Fitting a nanobody to a mycobacterial monooxygenase

A phenylalanine sits just past the end of a helix in the antibiotic biosynthesis monooxygenase of Mycobacterium, with an aspartate beside it in the same loop. This loop and two nearby helices form the site for a nanobody. Nothing here has been measured: all structures and effects come from computational prediction.

Target sequence: MPVTVILELKLKPESVPAAREVMGRALQVTRAFDGNLRTDVLVDEDDEAHWIIYELWDTVEHDEAYRAFRAGEGKLTELPPLLAAPPVKTRYITSDI

Starting nanobody: QVQLQESGGGLVQAGGSLRLSCAASGNIISKNGPGWYRQAPGKEREFVAGIKSSGRTVYADSVKGRFTISRDNAKNTVYLQMNSLKPEDTAVYYCAVLRISSGRPPSVRVYWGQGTQVTVSS

Numbering runs sequentially along each chain and follows no antibody scheme. Initially, the nanobody's framework and CDR2 meet the target from Q28 to N36, while CDR3 reaches target F33 and the stretch from E64 to E73. Each candidate carries edits to the nanobody and is compared with the baseline, the best design so far.

The first candidate changes CDR2, with G to R at position 50 and S to T at position 53. The glycine grazes target A32, and the serine hydrogen-bonds to target D34 through both backbone and side chain. The predicted effect is strongly negative, and no reliable complex emerges. Arginine may not fit where glycine sat, though threonine could also disturb the bonds.

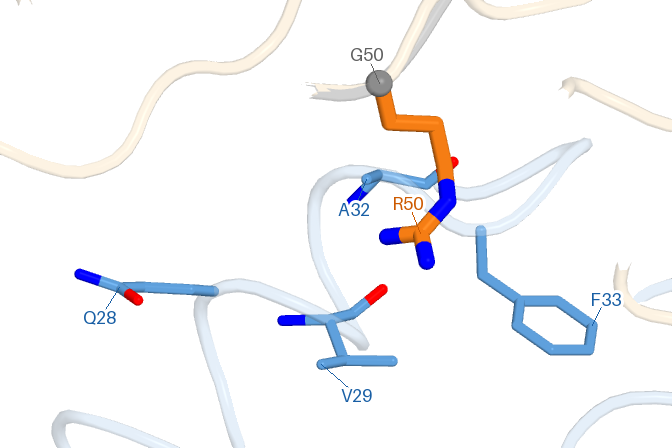
G to R at position 50, overlaid on the baseline pose near target Q28, V29, A32 and F33, with the old side chain gray, the new one orange and target residues blue. Dashes in these pictures mark polar contacts in a single prediction; only those that persist from model to model count as bonds in the text.

The next candidate combines G to Y at position 50 with V to G at position 58, where the CDR2 valine rests against target R31 and A32. The calculation heavily disfavors it and cannot place the nanobody with confidence. Bulk at position 50 is again a suspect, but so is losing the valine's nonpolar surface.

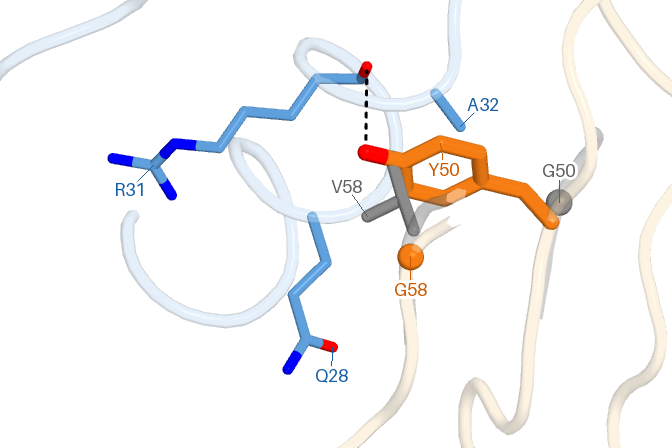
G to Y at position 50 and V to G at position 58, with target Q28, R31 and A32.

Another pairing is K to P at position 31 in CDR1 and R to F at position 109 in CDR3. The lysine brushes target D34, and the arginine forms a salt bridge with target E73. Binding is predicted to weaken greatly. Proline makes no lasting contact, and phenylalanine only skims E73. Losing positive charge near two acidic residues is a plausible cause.

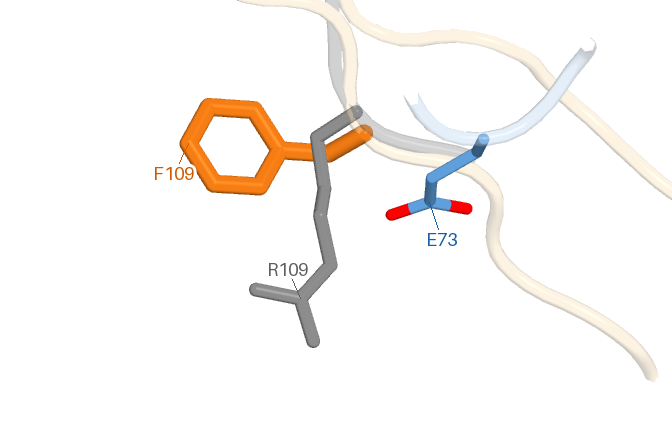
R to F at position 109, with target E73.

Three CDR3 edits come next: L to F at position 98, I to L at position 100 and S to L at position 102. The original leucine touches target F33 and F69, the isoleucine touches target A65, and the serine has no regular partner. The calculation favors this candidate, which becomes the baseline. F98 keeps both aromatic neighbors, L100 adds target F33, and L102 reaches target E61 and H62. Broader nonpolar coverage probably outweighs a lost backbone hydrogen bond from nanobody V110 to target E73, although no one edit can be credited.

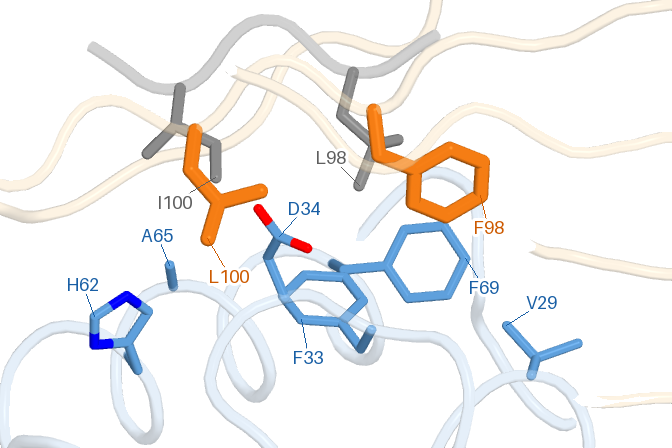
L to F at position 98 and I to L at position 100, with target V29, F33, D34, H62, A65 and F69.

Two glycines are then replaced, G to A at position 33 in CDR1 and G to R at position 103 in CDR3. The former lightly touches target D34, and the latter has no steady contact. The predicted effect is positive, and both edits are kept. Alanine just reaches target A32 and D34, while arginine finds no partner. The contacts do not explain the gain; replacing glycines may stiffen the loops.

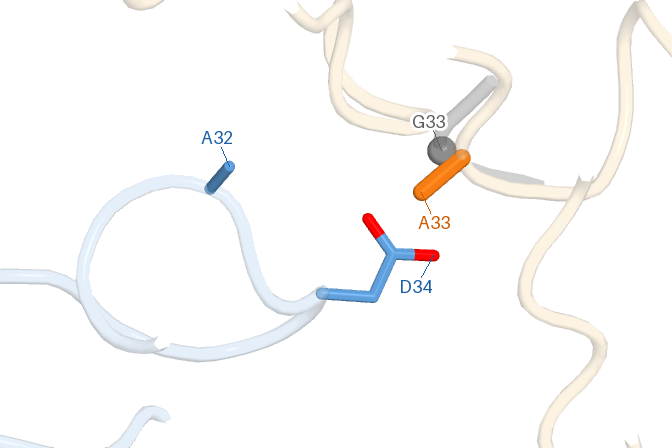
G to A at position 33, with target A32 and D34.

The following candidate carries N to Y at position 32, L to N at position 102 and V to Y at position 110. The CDR1 asparagine grazes target D34, the leucine lies against target E61 and H62, and the CDR3 valine meets target F69 and E73. The edits are predicted to weaken binding severely, leaving no trustworthy pose. Crowding by either tyrosine or loss of the leucine's packing could be responsible.

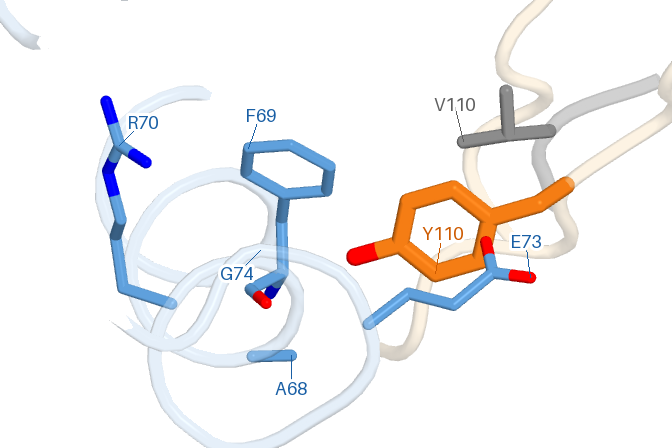
V to Y at position 110, with target A68, F69, R70, E73 and G74.

Next come V to Q at position 58 and L to Y at position 100. The valine covers target R31 and A32, and in this baseline the leucine contacts target F33, D34 and A65. The calculation disfavors the pair. Glutamine keeps the valine's partners, while tyrosine bonds to the D34 backbone but leaves A65. Nanobody W112 also loses a hydrogen bond to target E73. The new bond apparently does not repay these losses.

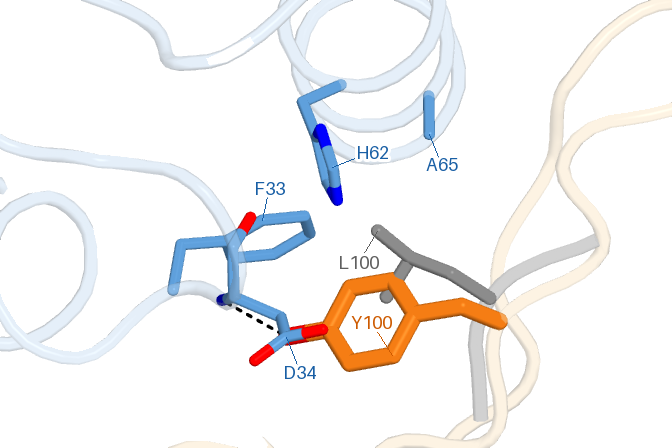
L to Y at position 100, with target F33, D34, H62 and A65.

One candidate enlarges two valines, with V to Y at position 58, beside target R31 and A32, and V to L at position 110, beside target F69 and E73. Its predicted effect is negative. Both replacements keep the same neighbors, but the bond from nanobody W112 to target E73 disappears again. The extra volume may shift the fit without adding useful packing.

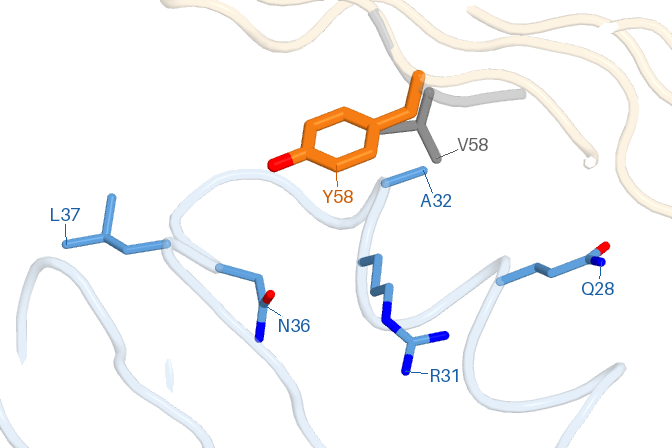
V to Y at position 58, with target Q28, R31, A32, N36 and L37.

The edits now are K to L at position 52 in CDR2 and S to Q at position 107 in CDR3. The lysine lies across target A32 and hydrogen-bonds to the backbone of target R31 and N36; the serine skims target A65 and A68. A large loss of binding is predicted, with no dependable pose. Leucine has no amino group to offer backbone carbonyls, which is the likelier cause, though glutamine may contribute.

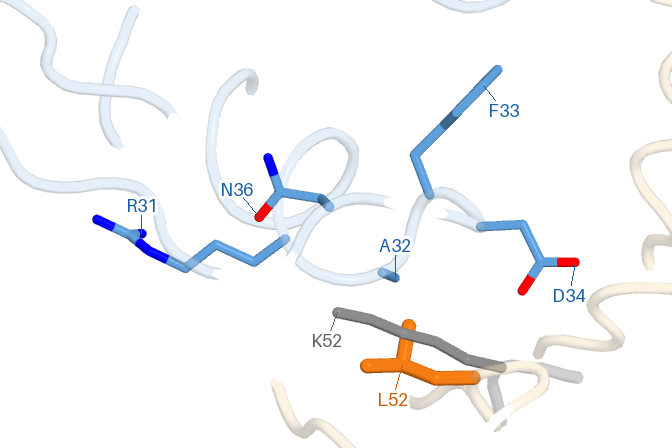
K to L at position 52, overlaid on the baseline pose near target R31, A32, F33, D34 and N36.

Another candidate joins N to K at position 32 with F to L at position 98. The asparagine is at the edge of target D34, and the phenylalanine touches target V29, F33 and F69. This combination is strongly disfavored by the calculation. Lysine finds no stable partner, leucine retains only F33 and F69, and nanobody L100 loses D34. These modest shifts hardly explain so large a drop; the asparagine may help shape CDR1.

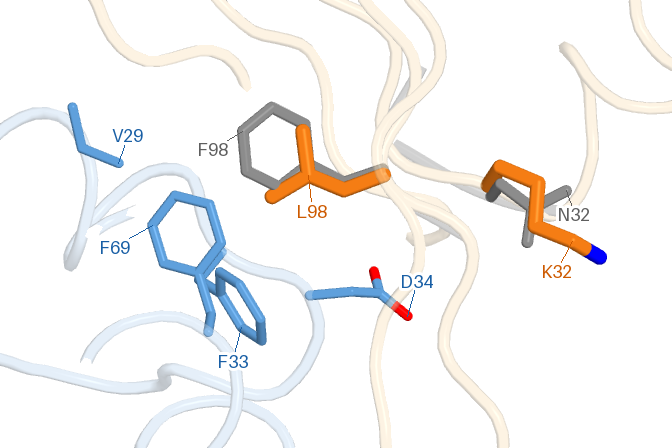
F to L at position 98 and N to K at position 32, with target V29, F33, D34 and F69.

Then come S to K at position 53, replacing the serine bonded to target D34, and P to H at position 106, replacing a CDR3 proline against target E61, E64 and A65. The predicted effect is sharply negative. Histidine keeps those neighbors and adds a hydrogen bond to E64, but lysine scarcely reaches D34. An opposite charge seems a poor substitute for well-placed hydrogen bonds, although losing proline's rigidity may matter too.

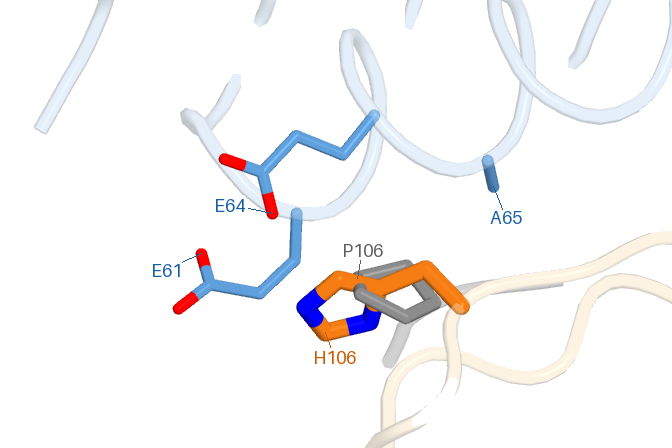
P to H at position 106, with target E61, E64 and A65.

The next edits are R to K at position 56 and L to I at position 100. The CDR2 arginine brushes target L37, and the leucine meets target F33, D34 and A65. Predicted binding is essentially unchanged, so the baseline stands. Lysine has no steady contact, and isoleucine keeps F33 and A65, suggesting that either aliphatic isomer can serve.

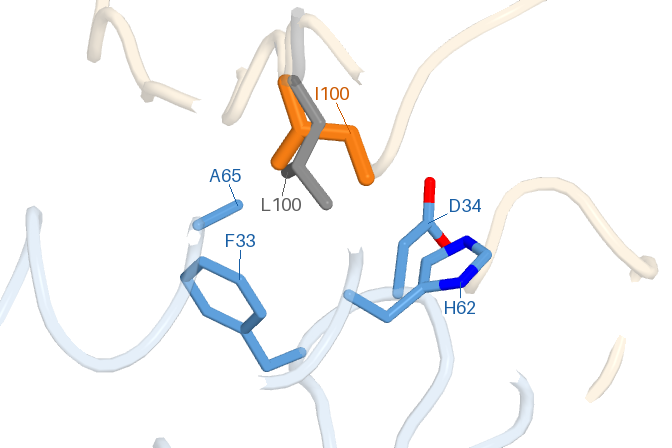
L to I at position 100, with target F33, D34, H62 and A65.

Neither residue replaced next has a regular target contact: the edits are P to S at position 34 in CDR1 and S to N at position 101 in CDR3. Together they are predicted to strengthen binding, and they enter the baseline. The new residues make no steady contact either. However, nanobody A33 gains a backbone hydrogen bond to target D34, and nanobody F47 and V58 gain target V29 and Q28, respectively. The benefit is probably indirect, perhaps because removing proline lets the neighboring backbone adjust.

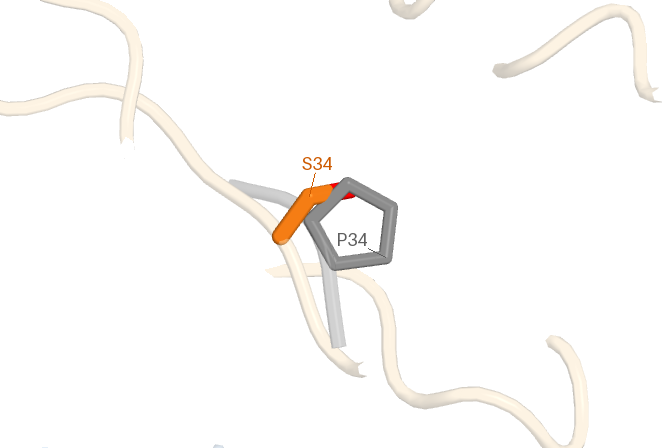
P to S at position 34, with no target residue near enough to be drawn.

A further candidate pairs Y to D at position 59 with F to I at position 98. The CDR2 tyrosine's backbone bonds to target Q28, and the phenylalanine contacts target F33 and F69. The predicted effect is neutral, and neither edit is kept. Aspartate preserves the backbone bond. Isoleucine loses F69, possibly offset by new contacts from nanobody V108 and W112 to target A68 and E73, respectively.

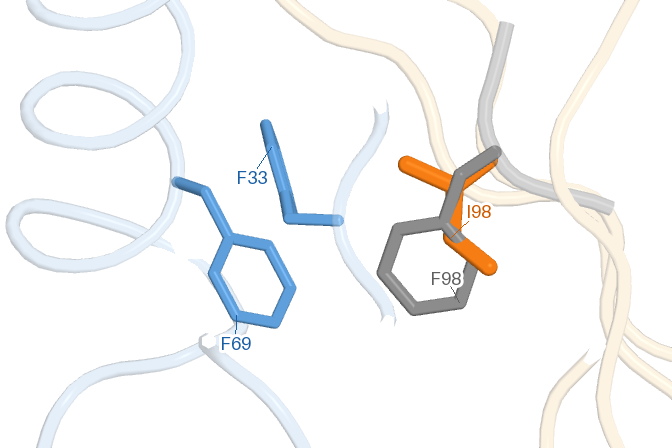
F to I at position 98, with target F33 and F69.

In CDR1, K to E at position 31 accompanies A to Y at position 33. The lysine grazes target D34, to which the alanine's backbone is bonded. The candidate is disfavored by the calculation. Tyrosine keeps that bond and adds target A32, but nanobody F47 loses target V29, and nanobody V58 loses target Q28 and R31. The ring may push these surfaces apart, while glutamate, which makes no contact, could be repelled by D34.

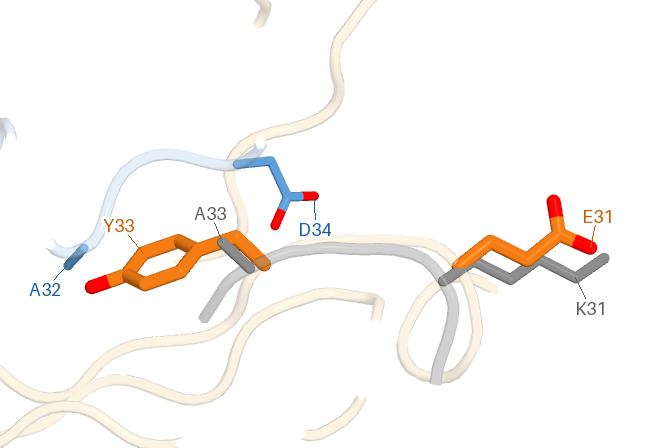
A to Y at position 33 and K to E at position 31, with target A32 and D34.

Another candidate combines K to F at position 52, Y to R at position 59 and V to Y at position 110. The lysine bonds to the target backbone at R31 and N36, the tyrosine's backbone bonds to target Q28, and the valine touches target F69 and E73. Predicted binding weakens drastically, and no credible pose remains. The causes cannot be separated, but losing the lysine and placing tyrosine at position 110 each accompanied an earlier collapse.

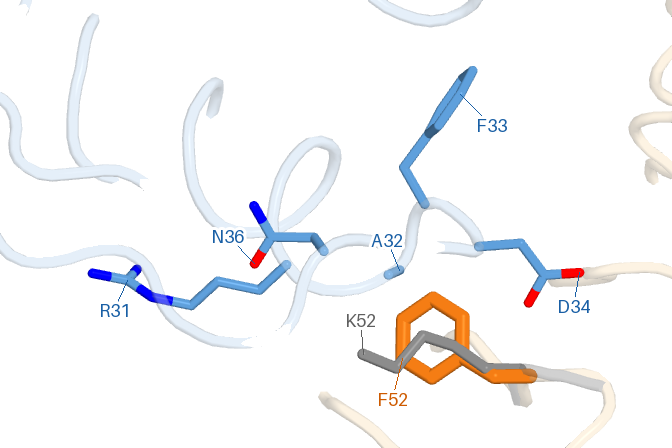
K to F at position 52, overlaid on the baseline pose near target R31, A32, F33, D34 and N36.

The best design is therefore the baseline carrying A33, S34, F98, L100, N101, L102 and R103. The calculation favors it far above the starting nanobody and models its interface with confidence.

Final nanobody: QVQLQESGGGLVQAGGSLRLSCAASGNIISKNASGWYRQAPGKEREFVAGIKSSGRTVYADSVKGRFTISRDNAKNTVYLQMNSLKPEDTAVYYCAVFRLNLRRPPSVRVYWGQGTQVTVSS

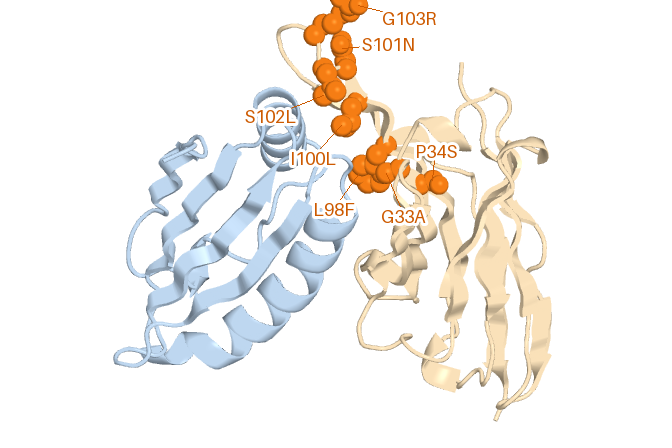
The final complex, with the target pale blue, the nanobody pale orange and side chains that differ from the start as orange spheres.

For this target, the predictions favor nonpolar cover over its F33, A65 and F69. The nanobody supplies phenylalanine at position 98, leucine at 100 and valines at 108 and 110, with L102 and P106 extending toward target E61. Isoleucine appears tolerable at 98 or 100. Nanobody F47 and V58 cover the helix around target A32.

Along the target loop, the predictions favor precise hydrogen bonding: lysine at position 52 for the R31 and N36 backbone, and serine at 53 with the backbone of a small residue at 33 for D34. Since edits always came in groups, the cautions are inferences. The calculations argue against bulk at nanobody positions 33, 50, 58 and 110, against tyrosine at 100, and against replacing nanobody K31, N32, K52, S53 or R109 merely to gain surface or change charge.